A binder for CyaY, an iron donor protein from Rickettsieae, faces a mixed chemical problem. The site is built largely from strands, where hydrophobic and aromatic side chains lie among acids, amides and backbone groups. Covering the nonpolar parts risks burying polar groups without partners.

Target sequence: MDNTEFAKLAEQTISLIAEIIETEDKDCLIDIDFQGDILTLTTNQGIFVINKHSAAKEIWLSSPISGPYHFYYTTGIANSGEFGTRSDGAMSISNRRTMSDDVTNFSSIDYRWQSKSSDDLIDILQQELKINFKNTSKT

The starting point is a 78-residue helical minibinder: SEEEKERFFIKLLKGLIKDFFASGVPGEEVLAYLKLLKEAVENNEDVPEDFKENMFKSIEVFEEFIISPDEEEEEEEQ

Backbone model:
Amino acid sequence: MDNTEFAKLAEQTISLIAEIIETEDKDCLIDIDFQGDILTLTTNQGIFVINKHSAAKEIWLSSPISGPYHFYYTTGIANSGEFGTRSDGAMSISNRRTMSDDVTNFSSIDYRWQSKSSDDLIDILQQELKINFKNTSKT
Amino acid sequence: SEEEKERFFIKLLKGLIKDFFASGVPGEEVLAYLKLLKEAVENNEDVPEDFKENMFKSIEVFEEFIISPDEEEEEEEQ
């Protein structure tokens, strides 16, 4: 993955996180500050910071609940025998969907941002913020 | 008011985060200001204890990013 592709995917991921929080935080419990590619979330549990780090090709999360994380882009490419999940019915190449199109939640995303300890960025945020990042259609 | 003081501390922390990540202020300088911010929060009688705990946790995790190098787990040649 080159730097341009990383930057685009990371920015799209962080922007979608902010959009979903804005839409799903109906009690207005989370204050969103998105400036200079830094997403800062002020919550009643403390302040989360999410930003990209282009040199490392990572998304960084500072969680006041669970600590610091370094997330890298992952796909099922290492399991390429599986990526053609149906030989005929799916796009078999990476399934990289740009988040700028019609993506409204993370359930349709084929890639992940994972830490070395196998934590998933979206799962952590969903659990800790109490925001449904993977199913946003129920409001 | 209590809410105004809480917003003030949060605004200061957000400023330090931007100083480090966006403005390139040296980490040692940011750490020094974070220490002062922690002391100011700790000594404030107008904010609730749970706010202090949340601020400390937020500041300390941010400090770990400043102190921890990018995964430089080097085994130096012996």

All structures and outcomes here are computed by a structural model and, however plausible, remain unverified by measurement. Each design is compared with the reference, the best sequence so far, initially the starting one. Mutations are always in the binder and come in threes, so individual effects can only be inferred.

## Design 1: positions 55, 58 and 71

Leucine in place of Met55, threonine in place of Ser58 and lysine in place of Glu71 are computed to be unfavorable. Thr58 keeps the hydrogen bond to the backbone of target Ile47 but no longer packs against that residue, and binder Asn54 loses its bond to the backbone of target Asn44. Threonine's extra methyl may disturb the local fit.

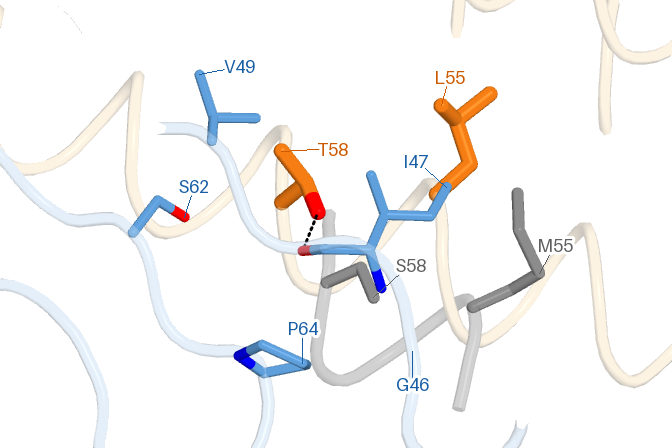
Thr58 and Leu55 near target Ile47 and Val49, with old side chains gray, new ones orange and target residues blue. In every panel, a dashed line is a polar contact in that particular model; the text counts only contacts that most of the models share.

## Design 2: positions 14, 65 and 70

Valine in place of each of Lys14, Phe65 and Asp70 is strongly disfavored by the calculation, which finds no reliable binding arrangement. In the reference, Lys14 pairs with target Asp31 and Asp33, while Phe65 covers the patch around target Trp60 and Pro68. Valine offers neither the charge nor the reach.

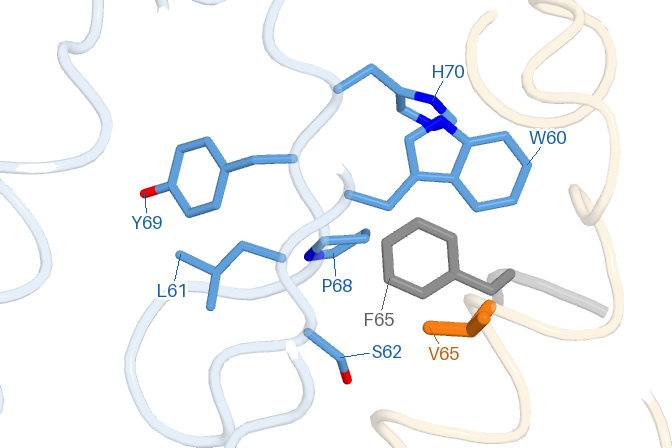
Valine in place of Phe65, overlaid on the reference pose by target Trp60 and Pro68.

## Design 3: positions 58, 64 and 65

With tryptophan in place of Ser58, glutamine in place of Glu64 and methionine in place of Phe65, the design is expected to be a much weaker binder. No convincing complex emerges. A bulky indole may not fit where serine bonds to the target backbone at Ile47.

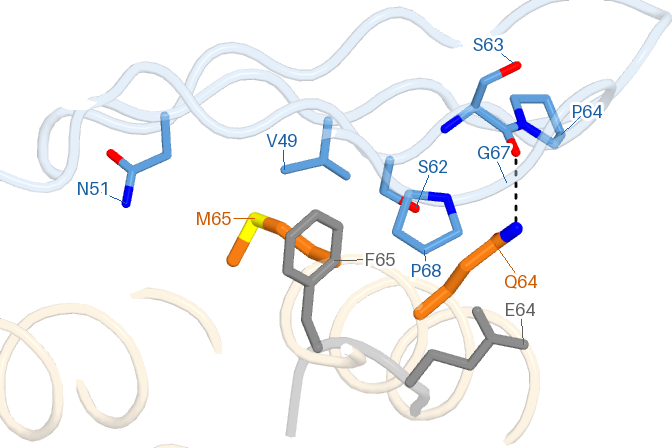
Met65 and Gln64 with target Ser62, Gly67 and Pro68.

## Design 4: positions 22, 62 and 64

The calculation disfavors tyrosine in place of Ala22, valine in place of Phe62 and glutamine in place of Glu64. Tyr22 gains packing and hydrogen bonds at target Gly36 and Asp37, but Gln64 only grazes target Pro68, against which the glutamate rested. Added contacts evidently do not guarantee improvement.

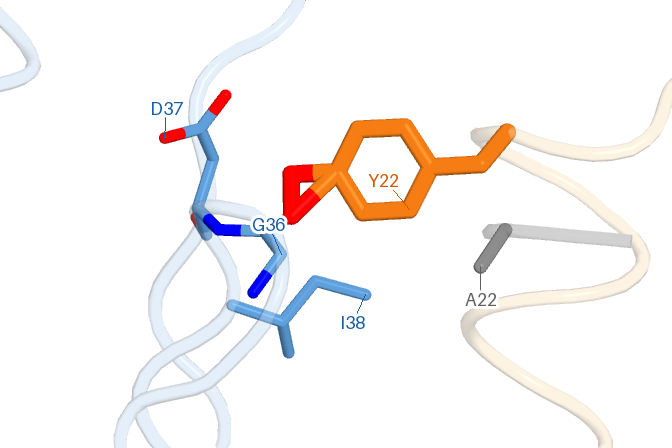
Tyrosine in place of Ala22 beside target Gly36, Asp37 and Ile38.

## Design 5: positions 18, 54 and 71

Leucine in place of Lys18, with aspartate in place of both Asn54 and Glu71, is computed to be highly unfavorable. The binder's placement becomes uncertain. Leucine cannot reproduce the hydrogen bond from Lys18 to target Gln35, and aspartate lacks the donor that Asn54 probably offers the backbone of target Asn44.

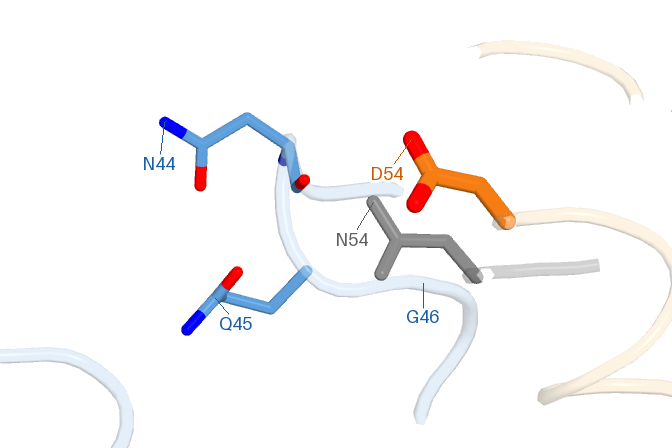
Aspartate in place of Asn54 with target Asn44, Gln45 and Gly46.

## Design 6: positions 58, 65 and 71

A much weaker binder is expected from histidine in place of both Ser58 and Phe65 and leucine in place of Glu71. The model cannot settle on a complex. A ring at 58 may crowd target Ile47, and His65 may poorly replace the phenyl contacts around target Trp60.

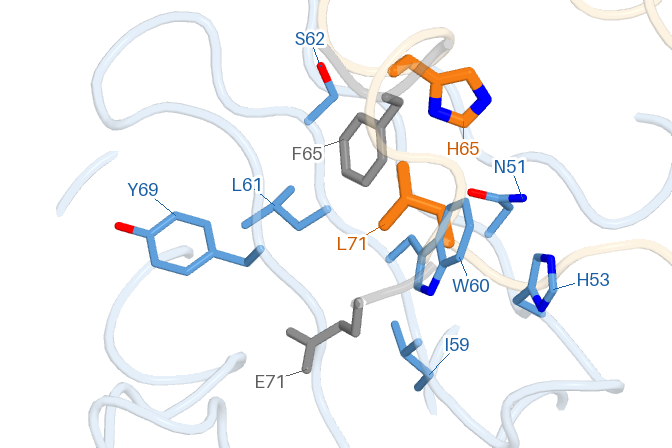
His65 and Leu71 overlaid on the reference pose, with target His53, Trp60 and Ser62.

## Design 7: positions 13, 21 and 36

Phenylalanine in place of Leu13, leucine in place of Phe21 and glycine in place of Leu36 are computed to be favorable, and all enter the reference. In the first helix, Phe13 packs against target Ile47, which leucine hardly reached. Leu21 trades target Trp60 for Ile38 while keeping Asn51. The nonpolar surfaces may now match better. Binder Gly36, in the second helix, has no lasting target contact.

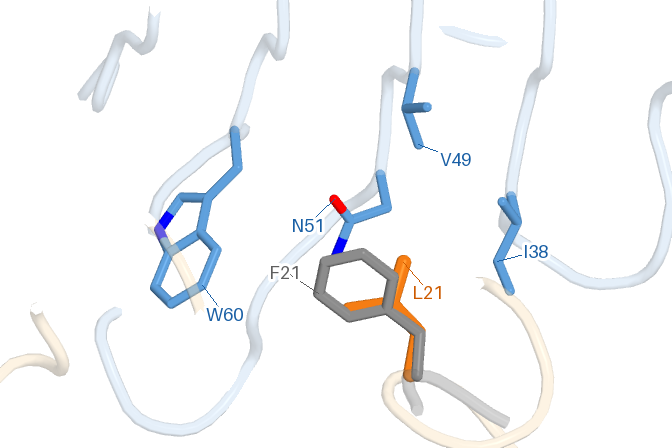
Leucine in place of Phe21 among target Ile38, Asn51 and Trp60.

## Design 8: positions 22, 65 and 72

With glutamine in place of both Ala22 and Phe65 and isoleucine in place of Glu72, the design is expected to be a stronger binder and becomes the reference. Gln65, in the third helix, still lies against target Trp60 and Pro68 and adds hydrogen bonds to Ser62, His70 and the Leu61 backbone. Its amide plausibly satisfies polar groups that a phenyl ring only covers. Gln22 bonds to the backbone of target Gly36, while Ile72 makes no persistent contact.

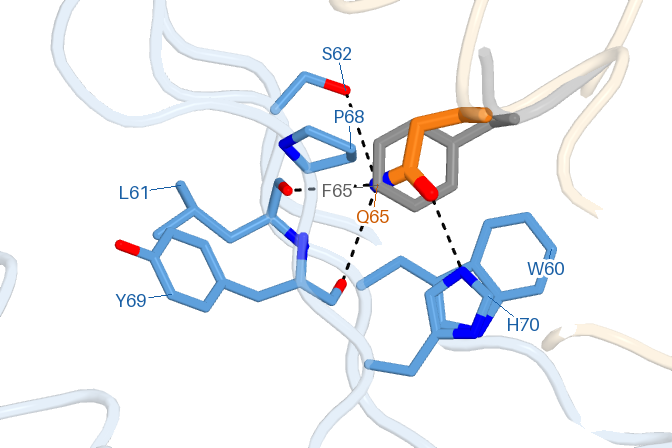
Glutamine in place of Phe65 among target Trp60, Leu61, Ser62 and His70.

## Design 9: positions 22, 54 and 58

The calculation strongly disfavors leucine in place of Gln22, tyrosine in place of Asn54 and threonine in place of Ser58. Packing survives, but the hydrogen bonds to the target backbone at Gly36, Asn44 and Ile47 vanish. A new bond from Tyr54 to the backbone of target Thr43 apparently does not compensate.

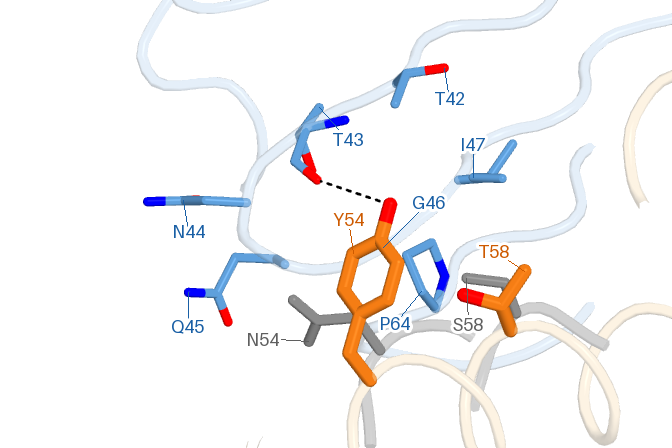
Tyr54 and Thr58 along target Thr43, Asn44 and Ile47.

## Design 10: positions 54, 57 and 69

Histidine in place of Asn54, arginine in place of Lys57 and alanine in place of Pro69 are favored by the calculation and carried forward. His54 preserves the bond to the backbone of target Asn44, Arg57 reaches target Pro64, and Ala69 meets target Trp60. Binder Met55, Phe62 and Ser68 gain packing on target Ile47, Val49 and Trp60 respectively, although Gln65 loses its bond to target Ser62. Removing proline may let the third helix seat more evenly.

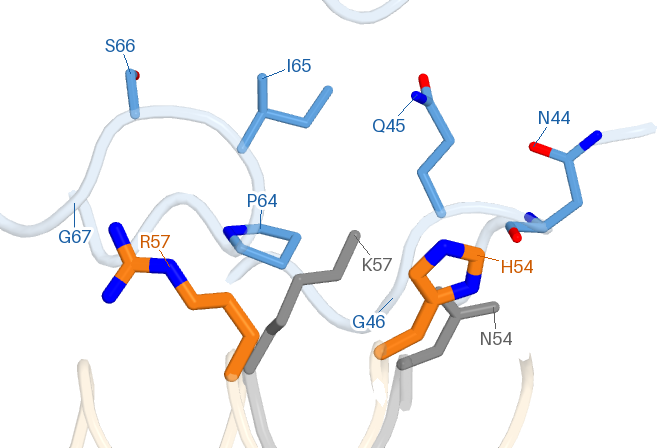
His54 and Arg57 near target Asn44, Gln45 and Pro64.

## Design 11: positions 13, 65 and 76

Tryptophan in place of Phe13, with valine in place of both Gln65 and Glu76, is computed to be very unfavorable. Trp13 extends to target Val49, but Val65 retains only target Trp60, losing Pro68 and the bonds to Leu61 and His70. Binder Met55 and Ile72 also lose packing. Valine seems too short to serve this patch.

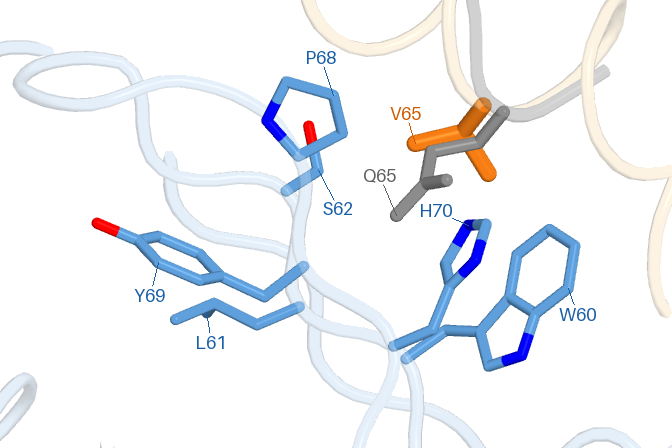
Valine in place of Gln65 facing target Trp60, Leu61 and His70.

## Design 12: positions 54, 61 and 65

Leucine in place of His54, glutamine in place of Val61 and valine in place of Gln65 are expected to give a far weaker binder. Leu54 and Val65 cannot make their predecessors' hydrogen bonds, and Gln61 shifts from target Pro68 toward Pro64. New bonds from binder Arg57 and Phe62 seem insufficient to repay these losses.

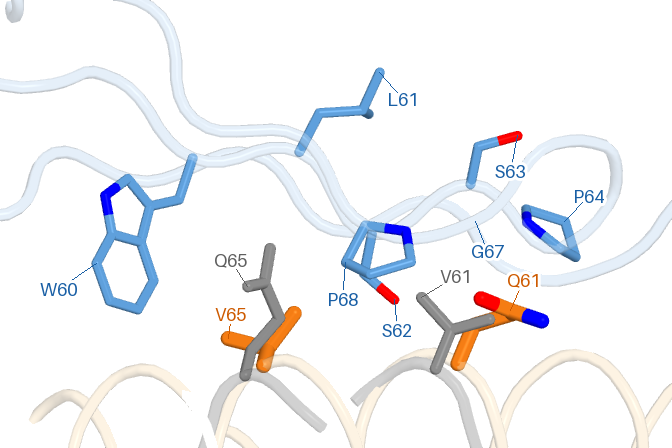
Val65 and Gln61 with target Trp60, Pro64 and Pro68.

## Design 13: positions 54, 58 and 64

Methionine in place of His54, with aspartate in place of both Ser58 and Glu64, is heavily disfavored by the calculation. Met54 gives up the bond to target Asn44, and the shorter Asp64 scarcely reaches target Pro68. Asp58 keeps its backbone bond, but binder Lys14 loses its salt bridge to target Asp33, suggesting a wider shift in fit.

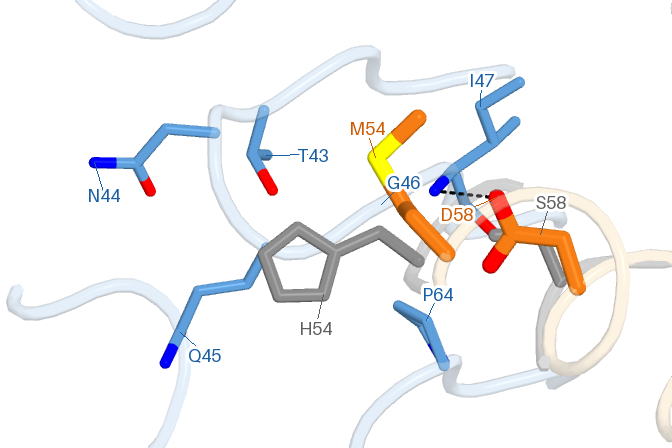
Met54 and Asp58 beside target Asn44, Gly46 and Ile47.

## Design 14: positions 10, 54 and 65

Alanine in place of Ile10, asparagine in place of His54 and glutamate in place of Gln65 are computed to be markedly unfavorable. Ala10 forfeits packing on target Thr42 and Ile47. Glu65 still bonds to target His70 but not the Leu61 backbone, probably because a carboxylate cannot donate to a carbonyl. Asn54 keeps the bond to target Asn44, making it a less likely cause.

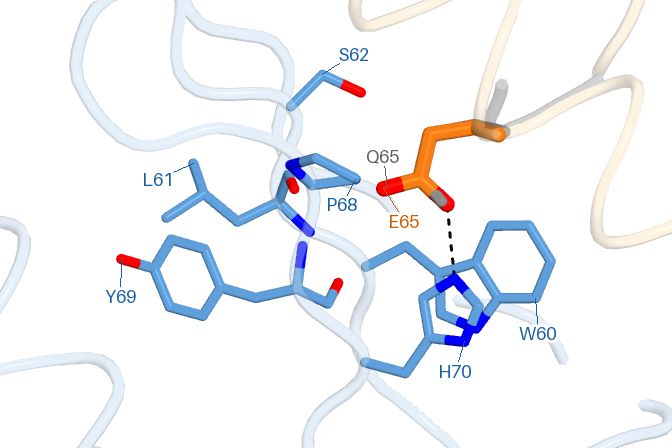
Glutamate in place of Gln65 near target Leu61 and His70.

## Design 15: positions 14, 62 and 68

The design with asparagine in place of Lys14, methionine in place of Phe62 and glycine in place of Ser68 is expected to bind far more weakly. No dependable complex is predicted. Asparagine cannot form salt bridges with target Asp31 and Asp33, and glycine may loosen the helix beside target Trp60.

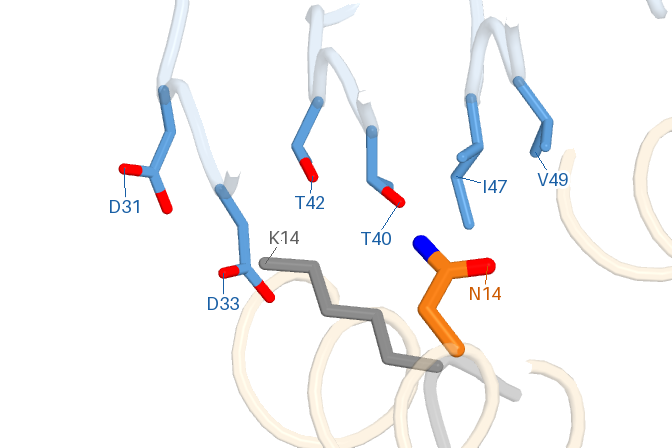
Asparagine in place of Lys14 with target Asp31, Asp33 and Thr40.

## Design 16: positions 58, 62 and 72

Asparagine in place of Ser58, tyrosine in place of Phe62 and phenylalanine in place of Ile72 are strongly disfavored by the calculation. Asn58 and Tyr62 retain the old contacts. Phe72 leaves target Trp60 for Ala55 and Ala56, and binder Ile17 loses target Val49. These modest changes do not readily explain so large a decline.

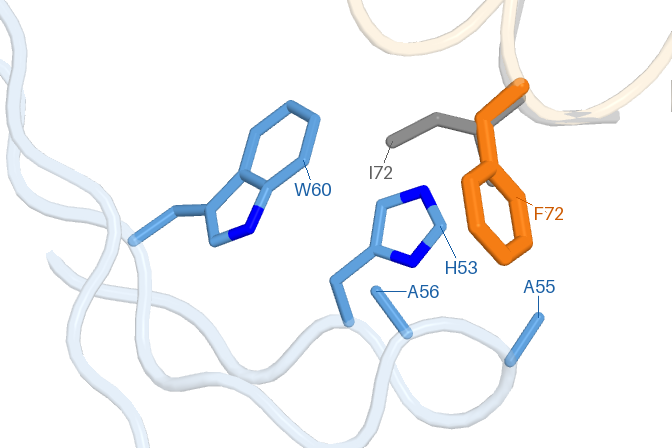
Phenylalanine in place of Ile72 among target His53, Ala55, Ala56 and Trp60.

## What the target asks of a binder

Design 10, which includes the mutations of designs 7 and 8, is the best overall. It is expected to be a much stronger binder than the start, with a confidently modelled interface.

Final sequence: SEEEKERFFIKLFKGLIKDFLQSGVPGEEVLAYLKGLKEAVENNEDVPEDFKEHMFRSIEVFEEQIISADEIEEEEEQ

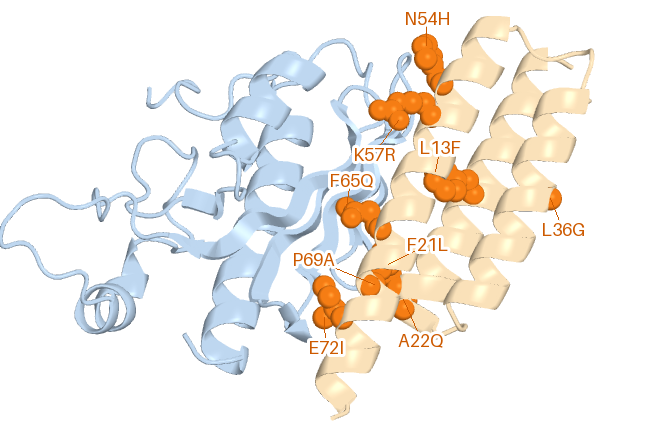
The final complex, with the target pale blue, the binder pale orange and side chains that differ from the start as orange spheres.

In the binder's first helix, the predictions favor hydrophobic residues at 10, 13, 17 and 21 over target Ile47, Val49 and Ile38. Alongside them, Lys14 pairs with target Asp31 and Asp33, and Lys18 meets Asp33 and Gln35.

In the third helix, they favor a hydrogen-bond donor such as histidine at 54, a small serine at 58 and glutamine at 65, each engaging the target backbone. Binder Arg57, Val61 and Glu64 cover target Pro64 and Pro68, while Ser68, Ala69 and Ile72 gather around target Trp60.

The calculations argue against removing the charge at 14, enlarging 58, placing nonpolar side chains at 54, or putting valine or an acid at 65, although none of these mutations is tested alone. The favored pattern is close packing that also leaves the target's polar groups with partners.